Target, a DUF6894 domain-containing protein from Nitrobacteraceae: MPRYYFDLIDGKTVPDVAGQLLRDTGVAIRVADKLARDIYKIRPELRDKDYAISVRDEAGDEVHRADVAASDAMHERD

Starting binder, a 115-residue nanobody: QVQLQESGGGLVQAGGSLRLSCAASGSFEGVTSWTWYRQAPGKQREWVATMDFFGGTKYASSVEGRFTLSRDNAKNTVYLQMNSLKPEDTAVYYCNLDTDDDDYWGQGTQVTVSS

A model of the two together, with the target as the first chain:
Amino acid sequence: MPRYYFDLIDGKTVPDVAGQLLRDTGVAIRVADKLARDIYKIRPELRDKDYAISVRDEAGDEVHRADVAASDAMHERD
Amino acid sequence: QVQLQESGGGLVQAGGSLRLSCAASGSFEGVTSWTWYRQAPGKQREWVATMDFFGGTKYASSVEGRFTLSRDNAKNTVYLQMNSLKPEDTAVYYCNLDTDDDDYWGQGTQVTVSS
């Protein structure tokens, strides 16, 4: 199983040191998008900032990025 | 398959403290967040607190300042420290683990706060 890392970034990096073993990059993309939505919901002070979730593979390459501000607030209401 | 086990509930006097634990075991993928809920008899289930993947927390207004979430990643365990307990905190407390696909629930642990 490949390992993926999910870093929270904006000027600072909150690195995911442990990572997660995920079946494939498709799962990693879904995780990253959900993490961005969770931050959007839990941390409303961050909604208008440049925070993003950067997905790294084991080689250290970014394979996906989910912007917190781009979470789909137009189609989802709490 | 994921198994969640809550523990740490019990009987405590008003003003007291308890620490709940939620330990995850088994095979799980795509973990995104941990949430505590509670349900008193005859009432709807109430959201208590959520911790996201990065350790960010949010609390229901009824518990903010009294309850604190923390996590031990090495043990796959989330804790809810409950201080300054009130009789209205009496409920069964449930842990929920969310993932990219499904969420998972524990069986709950009873917290009873007497005056």
């Amino acid at each position: 199983m490949p390992r993926y890392y999910f870093d929270l970034i904006d000027g600072k990096t909150v690195p995911d040191v442990a990572g997660q073993l995920l079946r494939d990059t498709g799962v990693a993309i879904r995780v990253a998008d959900k993490l961005a939505r969770d931050i959007y919901k839990i941390r409303p002070e961050l909604r208008d900032k440049d925070y993003a979730i950067s997905v790294r593979d084991e080689a250290g390459d970014e394979v996906h990025r989910a912007d917190v501000a781009a979470s789909d607030a137009m189609h989802e209401r709490d | 398959q994921v198994q969640l086990q809550e523990s740490g509930g019990g009987l405590v006097q008003a003003g007291g403290s308890l620490r709940l634990s939620c330990a995850a075991s088994g095979s799980f993928e795509g973990v995104t967040s941990w949430t505590w809920y509670r349900q008193a008899p005859g009432k709807q289930r109430e959201w208590v607190a959520t911790m996201d993947f990065f350790g960010g927390t949010k609390y229901a207004s009824s518990v903010e300042g009294r309850f604190t979430l923390s996590r031990d990643n090495a043990k796959n365990t989330v804790y809810l420290q409950m201080n300054s307990l009130k009789p209205e905190d009496t409920a069964v407390y449930y842990c929920n683990l969310d993932t990219d696909d499904d969420d998972y629930w524990g069986q709950g642990t009873q917290v009873t706060v007497s005056s």

The site combines a helical face of the target, running from V27 to I42, with strand residues F6, L8 and I53 and loop residues such as D16, Q20, R23 and R43. It offers hydrophobic side chains bordered by charges. Numbering is sequential along each chain, with no antibody scheme applied. All structures and effects on binding here are computed estimates, and none has been measured.

The binder's CDR1 meets target Q20 and R23 and the helix, CDR2 lays F53 and F54 on the hydrophobic surface, and CDR3 pairs aspartates with target R30 and K34. Mutations always refer to the binder. Each design is built on and compared with the reference, the best design so far.

The first design combines G30Q, S33K and F53H, which are expected to weaken binding. In the starting binder, G30 makes a backbone hydrogen bond to target Q20, S33 grazes target D38, and F53 rests on target F6, D16, Q20 and L35. Histidine may be too polar for that partly hydrophobic spot, but the variant has no reliable pose to confirm this.

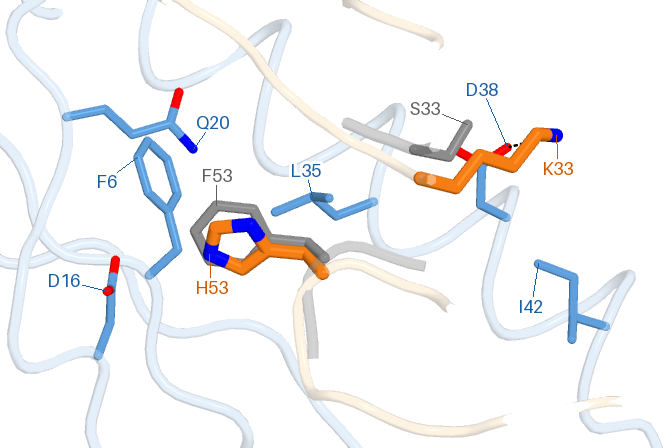
F53H and S33K near target F6, D16, Q20, L35 and D38, with old side chains in gray, new ones in orange and target residues in blue. These views use one predicted model apiece and draw its polar contacts as dashes; the discussion ignores those that don't recur across predictions.

For this binder, E29D, V31T and S33Y are predicted to hinder binding. The reference's E29 forms a salt bridge with target R23, hydrogen-bonds to its backbone and lies against target L22 and V27. The shorter aspartate might not reach as well, though the model cannot place this variant with confidence.

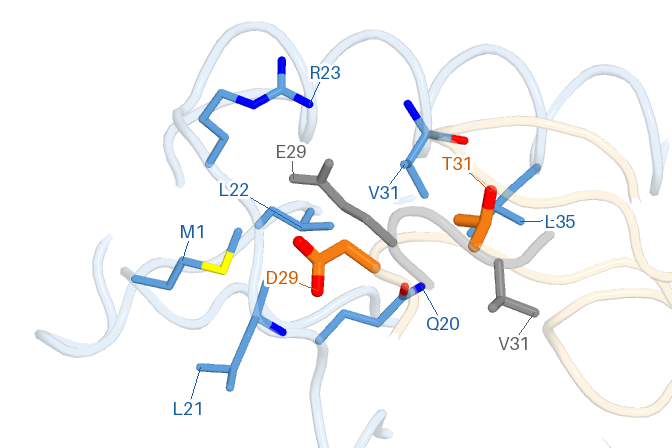
E29D and V31T, laid onto the earlier design's pose, with target Q20, L22, R23, V31 and L35.

Following T32I, K58I and T99Q, the modelled complex is less stable. Beforehand, T32 sits on target V31, K34 and L35, K58 leans on target I42, and the backbone of T99 bonds to target K34. No dependable pose emerges, so contacts cannot explain the loss.

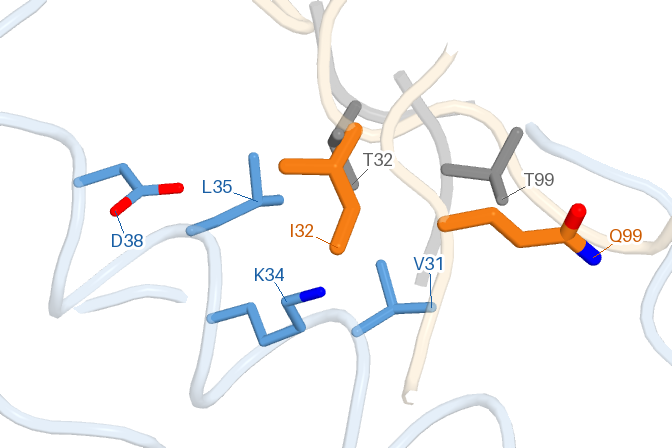
T32I and T99Q with target V31, K34, L35 and D38.

T32I, F53Y and K58L, compared with the reference, are predicted to enhance affinity. I32 keeps the threonine's partners while offering target V31 and L35 a fully nonpolar surface. Y53 retains the phenylalanine's packing and adds a hydrogen bond to target D16, and L58 puts a hydrophobic side chain against target I42. Each change plausibly suits its surroundings, and together they seem to outweigh the loss of T99's backbone bond. T32I also appeared in the previous design, which shows how much a mutation's company matters. This design becomes the reference.

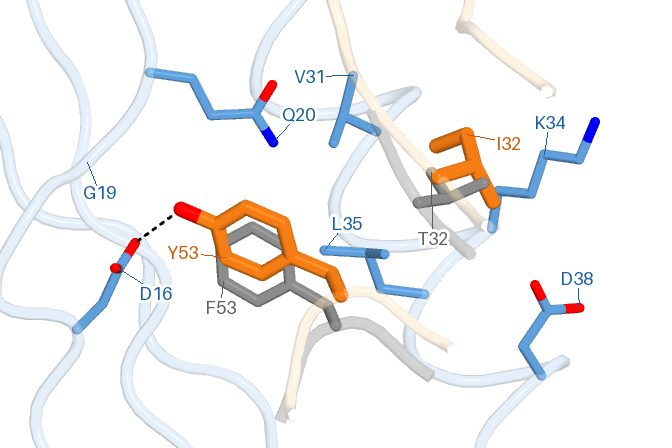
F53Y and T32I with target D16, Q20, V31, K34 and L35.

The Y53G, L58I and D100T variant is a much weaker predicted binder. Glycine removes the ring from target F6 and L35, along with the hydrogen bond to D16. I58 makes no lasting contact, and T100 stays against target R30 and V31 without the aspartate's salt bridge. E29 also loses part of its hold. The missing ring is a likely cause, though it is not tested alone.

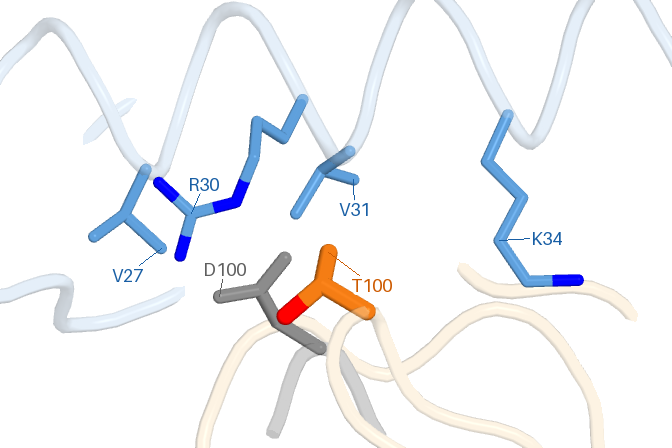
D100T with target V27, R30, V31 and K34.

Were the binder to take on I32F, S33Y and F54Y, the expected result would be a loss of binding. Y33 gains a hydrogen bond to target D38, and Y54 gains one to the backbone of target F6. However, F32 no longer settles on the helix, perhaps because it is too bulky, and E29 loses its bonds to target R23. New hydrogen bonds do not necessarily repay the contacts given up elsewhere.

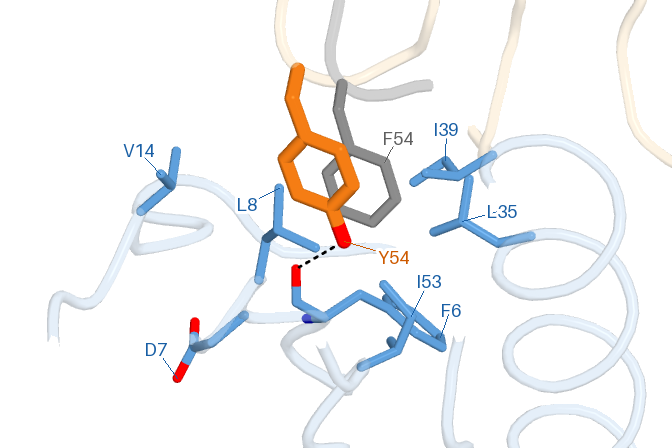
F54Y with target F6, L8, L35, I39 and I53.

F28I and V31Y are expected to improve binding. Position 28 has no steady contact before or after, and Y31 makes the same backbone bond to target Q20 as the valine. T99 regains its bond to target K34, while Y53 and F54 shed some packing. These contacts do not clearly explain the gain, which might come from a change in the shape of CDR1. Both mutations pass into the new reference.

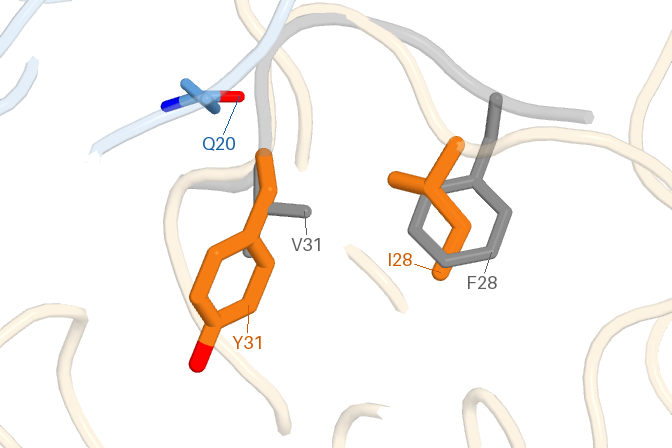
V31Y and F28I with target Q20.

For this binder, Y31L, I32V and D100L are about binding-neutral in the model. L31 preserves the backbone bond to target Q20, and the smaller V32 trades target V31 for D38. L100 keeps its place on target R30 and V31, while neighboring D101 takes over the salt bridge to R30. That substitution may be why the charge at 100 is dispensable here. The reference is unchanged.

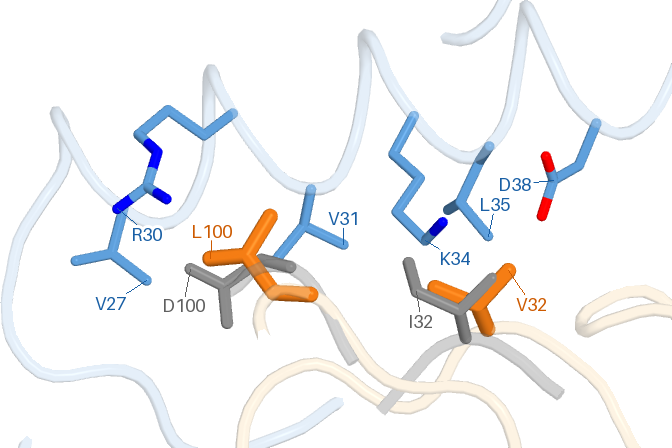
D100L and I32V with target R30, V31, K34, L35 and D38.

Following G30L, I32L and Y53V, the predicted complex is far less stable. Leucine restricts the backbone at 30, where glycine bonds to target Q20, and valine offers neither the ring nor the hydroxyl that Y53 presents to target F6, L35 and D16. Either could matter, but the pose is too uncertain to tell.

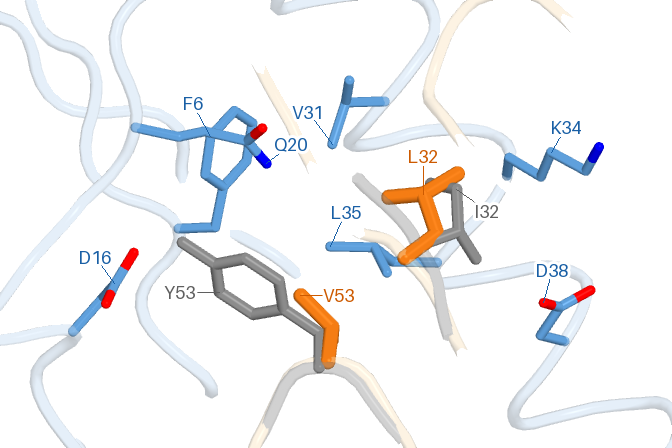
Y53V and I32L, laid onto the earlier design's pose, with target F6, D16, V31, K34 and L35.

D52R and D98N, compared with the reference, are predicted to reduce affinity. In the current reference, D52 forms a salt bridge with target R43. Arginine reaches target I42 but brings a positive charge close to R43. N98 escapes the aspartate's repulsion from target D38, yet exchanges a salt bridge with target K34 for a hydrogen bond. Losing these charge pairs probably costs more than the added packing returns.

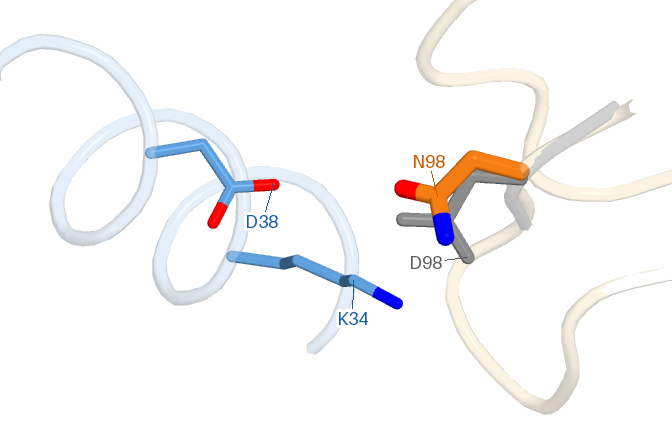
D98N with target K34 and D38.

The E29L, I32L and D52N variant is a far weaker binder in the prediction. It removes the acidic partners of both target R23 and R43, and reshapes the side chain that lies on the helix. The lost charges are reasonable suspects, although there is no trustworthy pose to inspect.

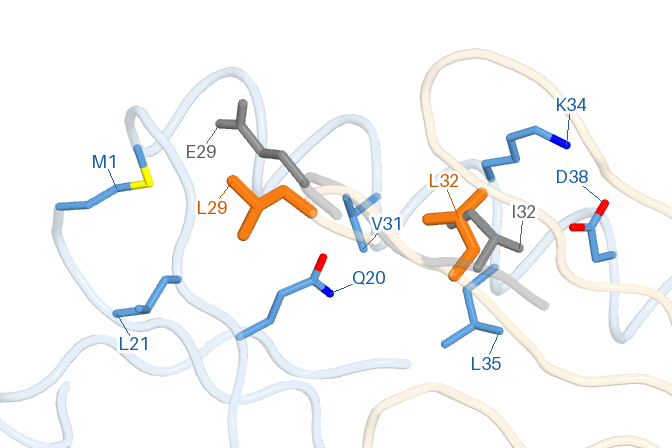
I32L and E29L with target Q20, L21, V31, K34 and L35.

Were the binder to take on S33H, D52F and Y53M, the computed result would be a large loss of binding. H33 hydrogen-bonds to target D38, F52 covers target L35, I39 and I42, and M53 lies on target F6, V31 and L35. The salt bridge to target R43 and the hydrogen bond to D16 both disappear. Extra hydrophobic contact appears to be a poor replacement for those polar pairings.

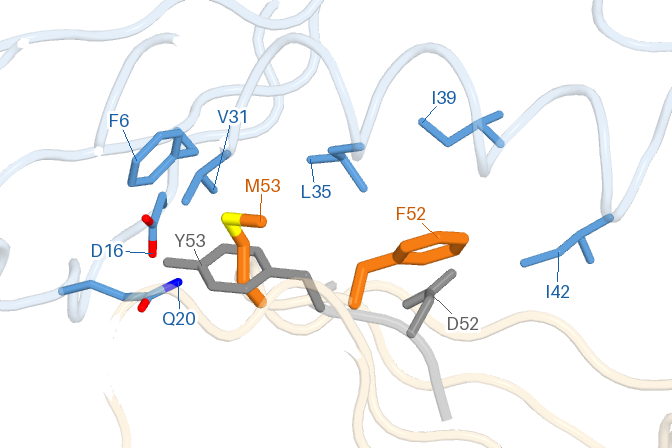
Y53M and D52F with target F6, D16, V31, L35, I39 and I42.

I32T and Y53F, which restore the starting residues, are expected to weaken binding greatly. T32 still touches target K34 and L35 but loses target V31. F53 packs as the tyrosine does, without the hydrogen bond to target D16. Small chemical differences evidently matter at this pair of positions, although their separate shares are unknown.

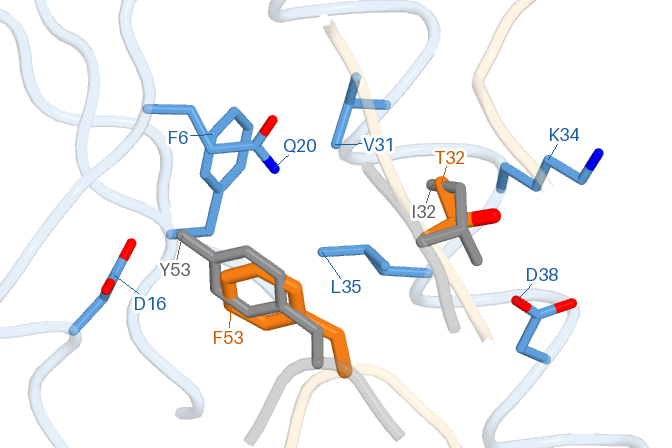
Y53F and I32T with target F6, D16, V31, K34 and L35.

For this binder, Y31F, L58I and D100V are predicted to help binding. F31 keeps the backbone bond to target Q20, and I58 stays on target I42. V100 gives up the salt bridge to target R30 but remains against R30 and V31, where a nonpolar group may suit the valine and the arginine's hydrocarbon stem. Meanwhile, D101 gains a salt bridge to target R23 and F54 picks up target I39, though T99 loses its backbone bond. Leucine at 100 came in a neutral design, so hydrophobicity there is no guarantee of a gain. The three mutations are carried forward as the reference.

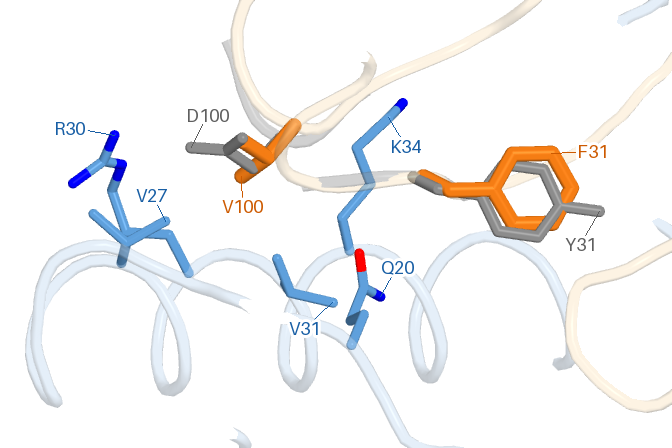
D100V and Y31F with target Q20, V27, R30, V31 and K34.

Following I32T, Y53F and D98E, the modelled complex is much less stable. E98 keeps the salt bridge to target K34 and remains near the like charge of D38. Once again, T32 loses target V31 and F53 lacks the bond to target D16. The repeated result points to the pair of reversions more than to the longer acid.

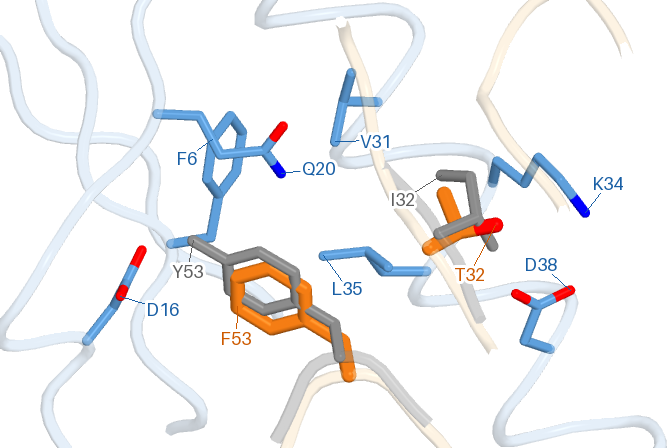
Y53F and I32T with target F6, D16, Q20, V31, K34 and L35.

I32L, F54V and T99I, compared with the reference, are predicted to roughly preserve affinity. L32 holds target K34 and L35, and I99 forms a backbone bond to K34. V54 leaves the phenylalanine's patch of target L8, I39 and I53 for D16, while Y53 moves its hydrogen bond from D16 to the backbone of target F6. Bonds from G30 and D101 are also lost. The contacts do not readily explain the even outcome, but they suggest that CDR2 has another workable arrangement. The reference stays.

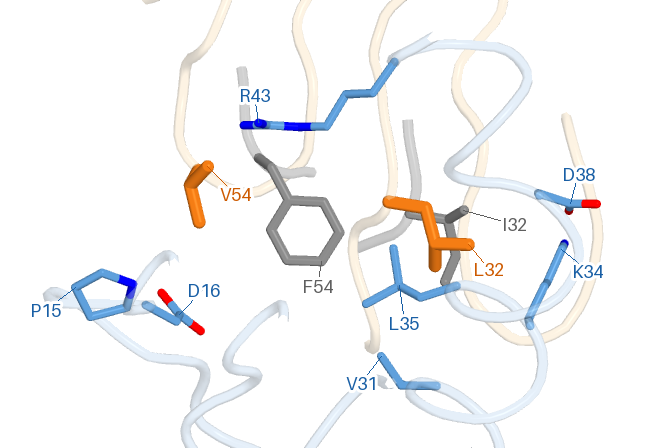
F54V and I32L with target D16, V31, K34, L35 and D38.

The S33K, Y53Q and F54I variant is a much weaker predicted binder. K33 makes a salt bridge with target D38, and Q53 still hydrogen-bonds to target D16. I54 touches target F6 and L8 but lets go of I39 and I53, and D101 loses target R23. Keeping the bond to D16 is therefore not enough, and the absence of both aromatic rings may be the reason.

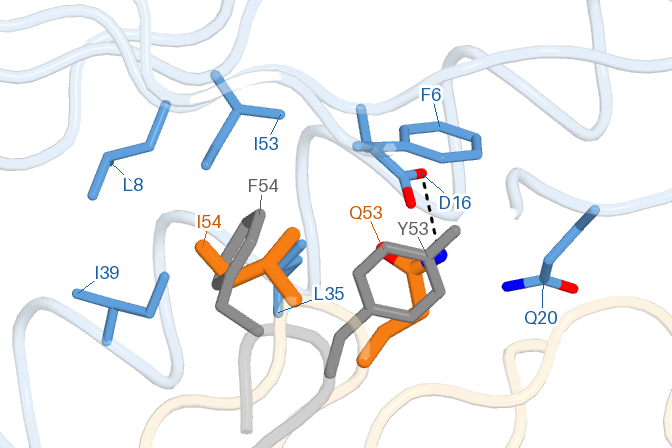
Y53Q and F54I with target F6, L8, D16, L35, I39 and I53.

Were the binder to take on I32F, D52E and F54T, the expected result would be a large loss of binding. These mutations put a bulky ring by the helix, lengthen the partner of target R43, and swap the ring on the hydrophobic patch for a small polar group. The model finds no convincing pose, so the cause remains open.

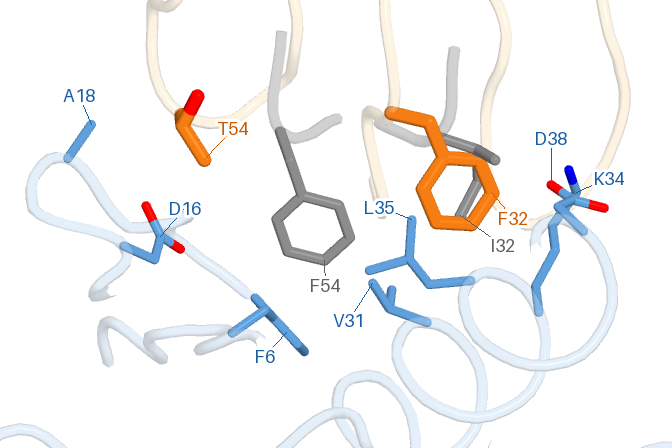
I32F and F54T with target F6, D16, V31, K34 and L35.

The best design overall is the reference established by Y31F, L58I and D100V. Relative to the start, it carries F28I, V31F, T32I, F53Y, K58I and D100V. It is predicted to bind far better, and its interface is modelled with confidence.

Final binder: QVQLQESGGGLVQAGGSLRLSCAASGSIEGFISWTWYRQAPGKQREWVATMDYFGGTIYASSVEGRFTLSRDNAKNTVYLQMNSLKPEDTAVYYCNLDTVDDDYWGQGTQVTVSS

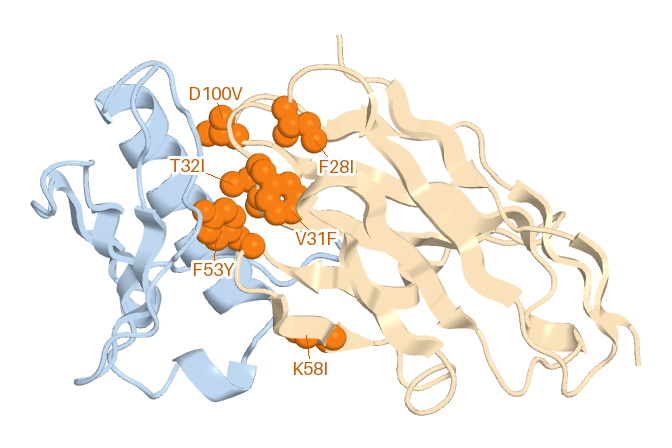
The whole final complex, with the target in pale blue, the binder in pale orange and side chains that differ from the start as orange spheres.

The predictions favor a hydrophobic center built on binder positions 32, 53 and 54. Position 32 suits an aliphatic residue, preferably isoleucine, against target V31, K34 and L35. Position 53 suits tyrosine, which both packs on target F6 and L35 and bonds to D16. Phenylalanine at 54 covers target L8, I39 and I53, although valine is tolerated in one combination. Further out, the best design places isoleucine at 58 on target I42 and valine at 100 by target R30 and V31.

Around that center, the predictions favor acids facing the target's basic residues: E29 with R23, D52 with R43, D98 with K34, and D101 with R23 and R30. Binder G30 and an aromatic residue at 31 hold target Q20 through their backbones. The changes to avoid, judging from combined mutations, are replacing Y53, putting threonine or phenylalanine at 32, removing the acids at 29, 52 or 98, and enlarging S33, since none of the designs that do so is predicted to improve on its reference.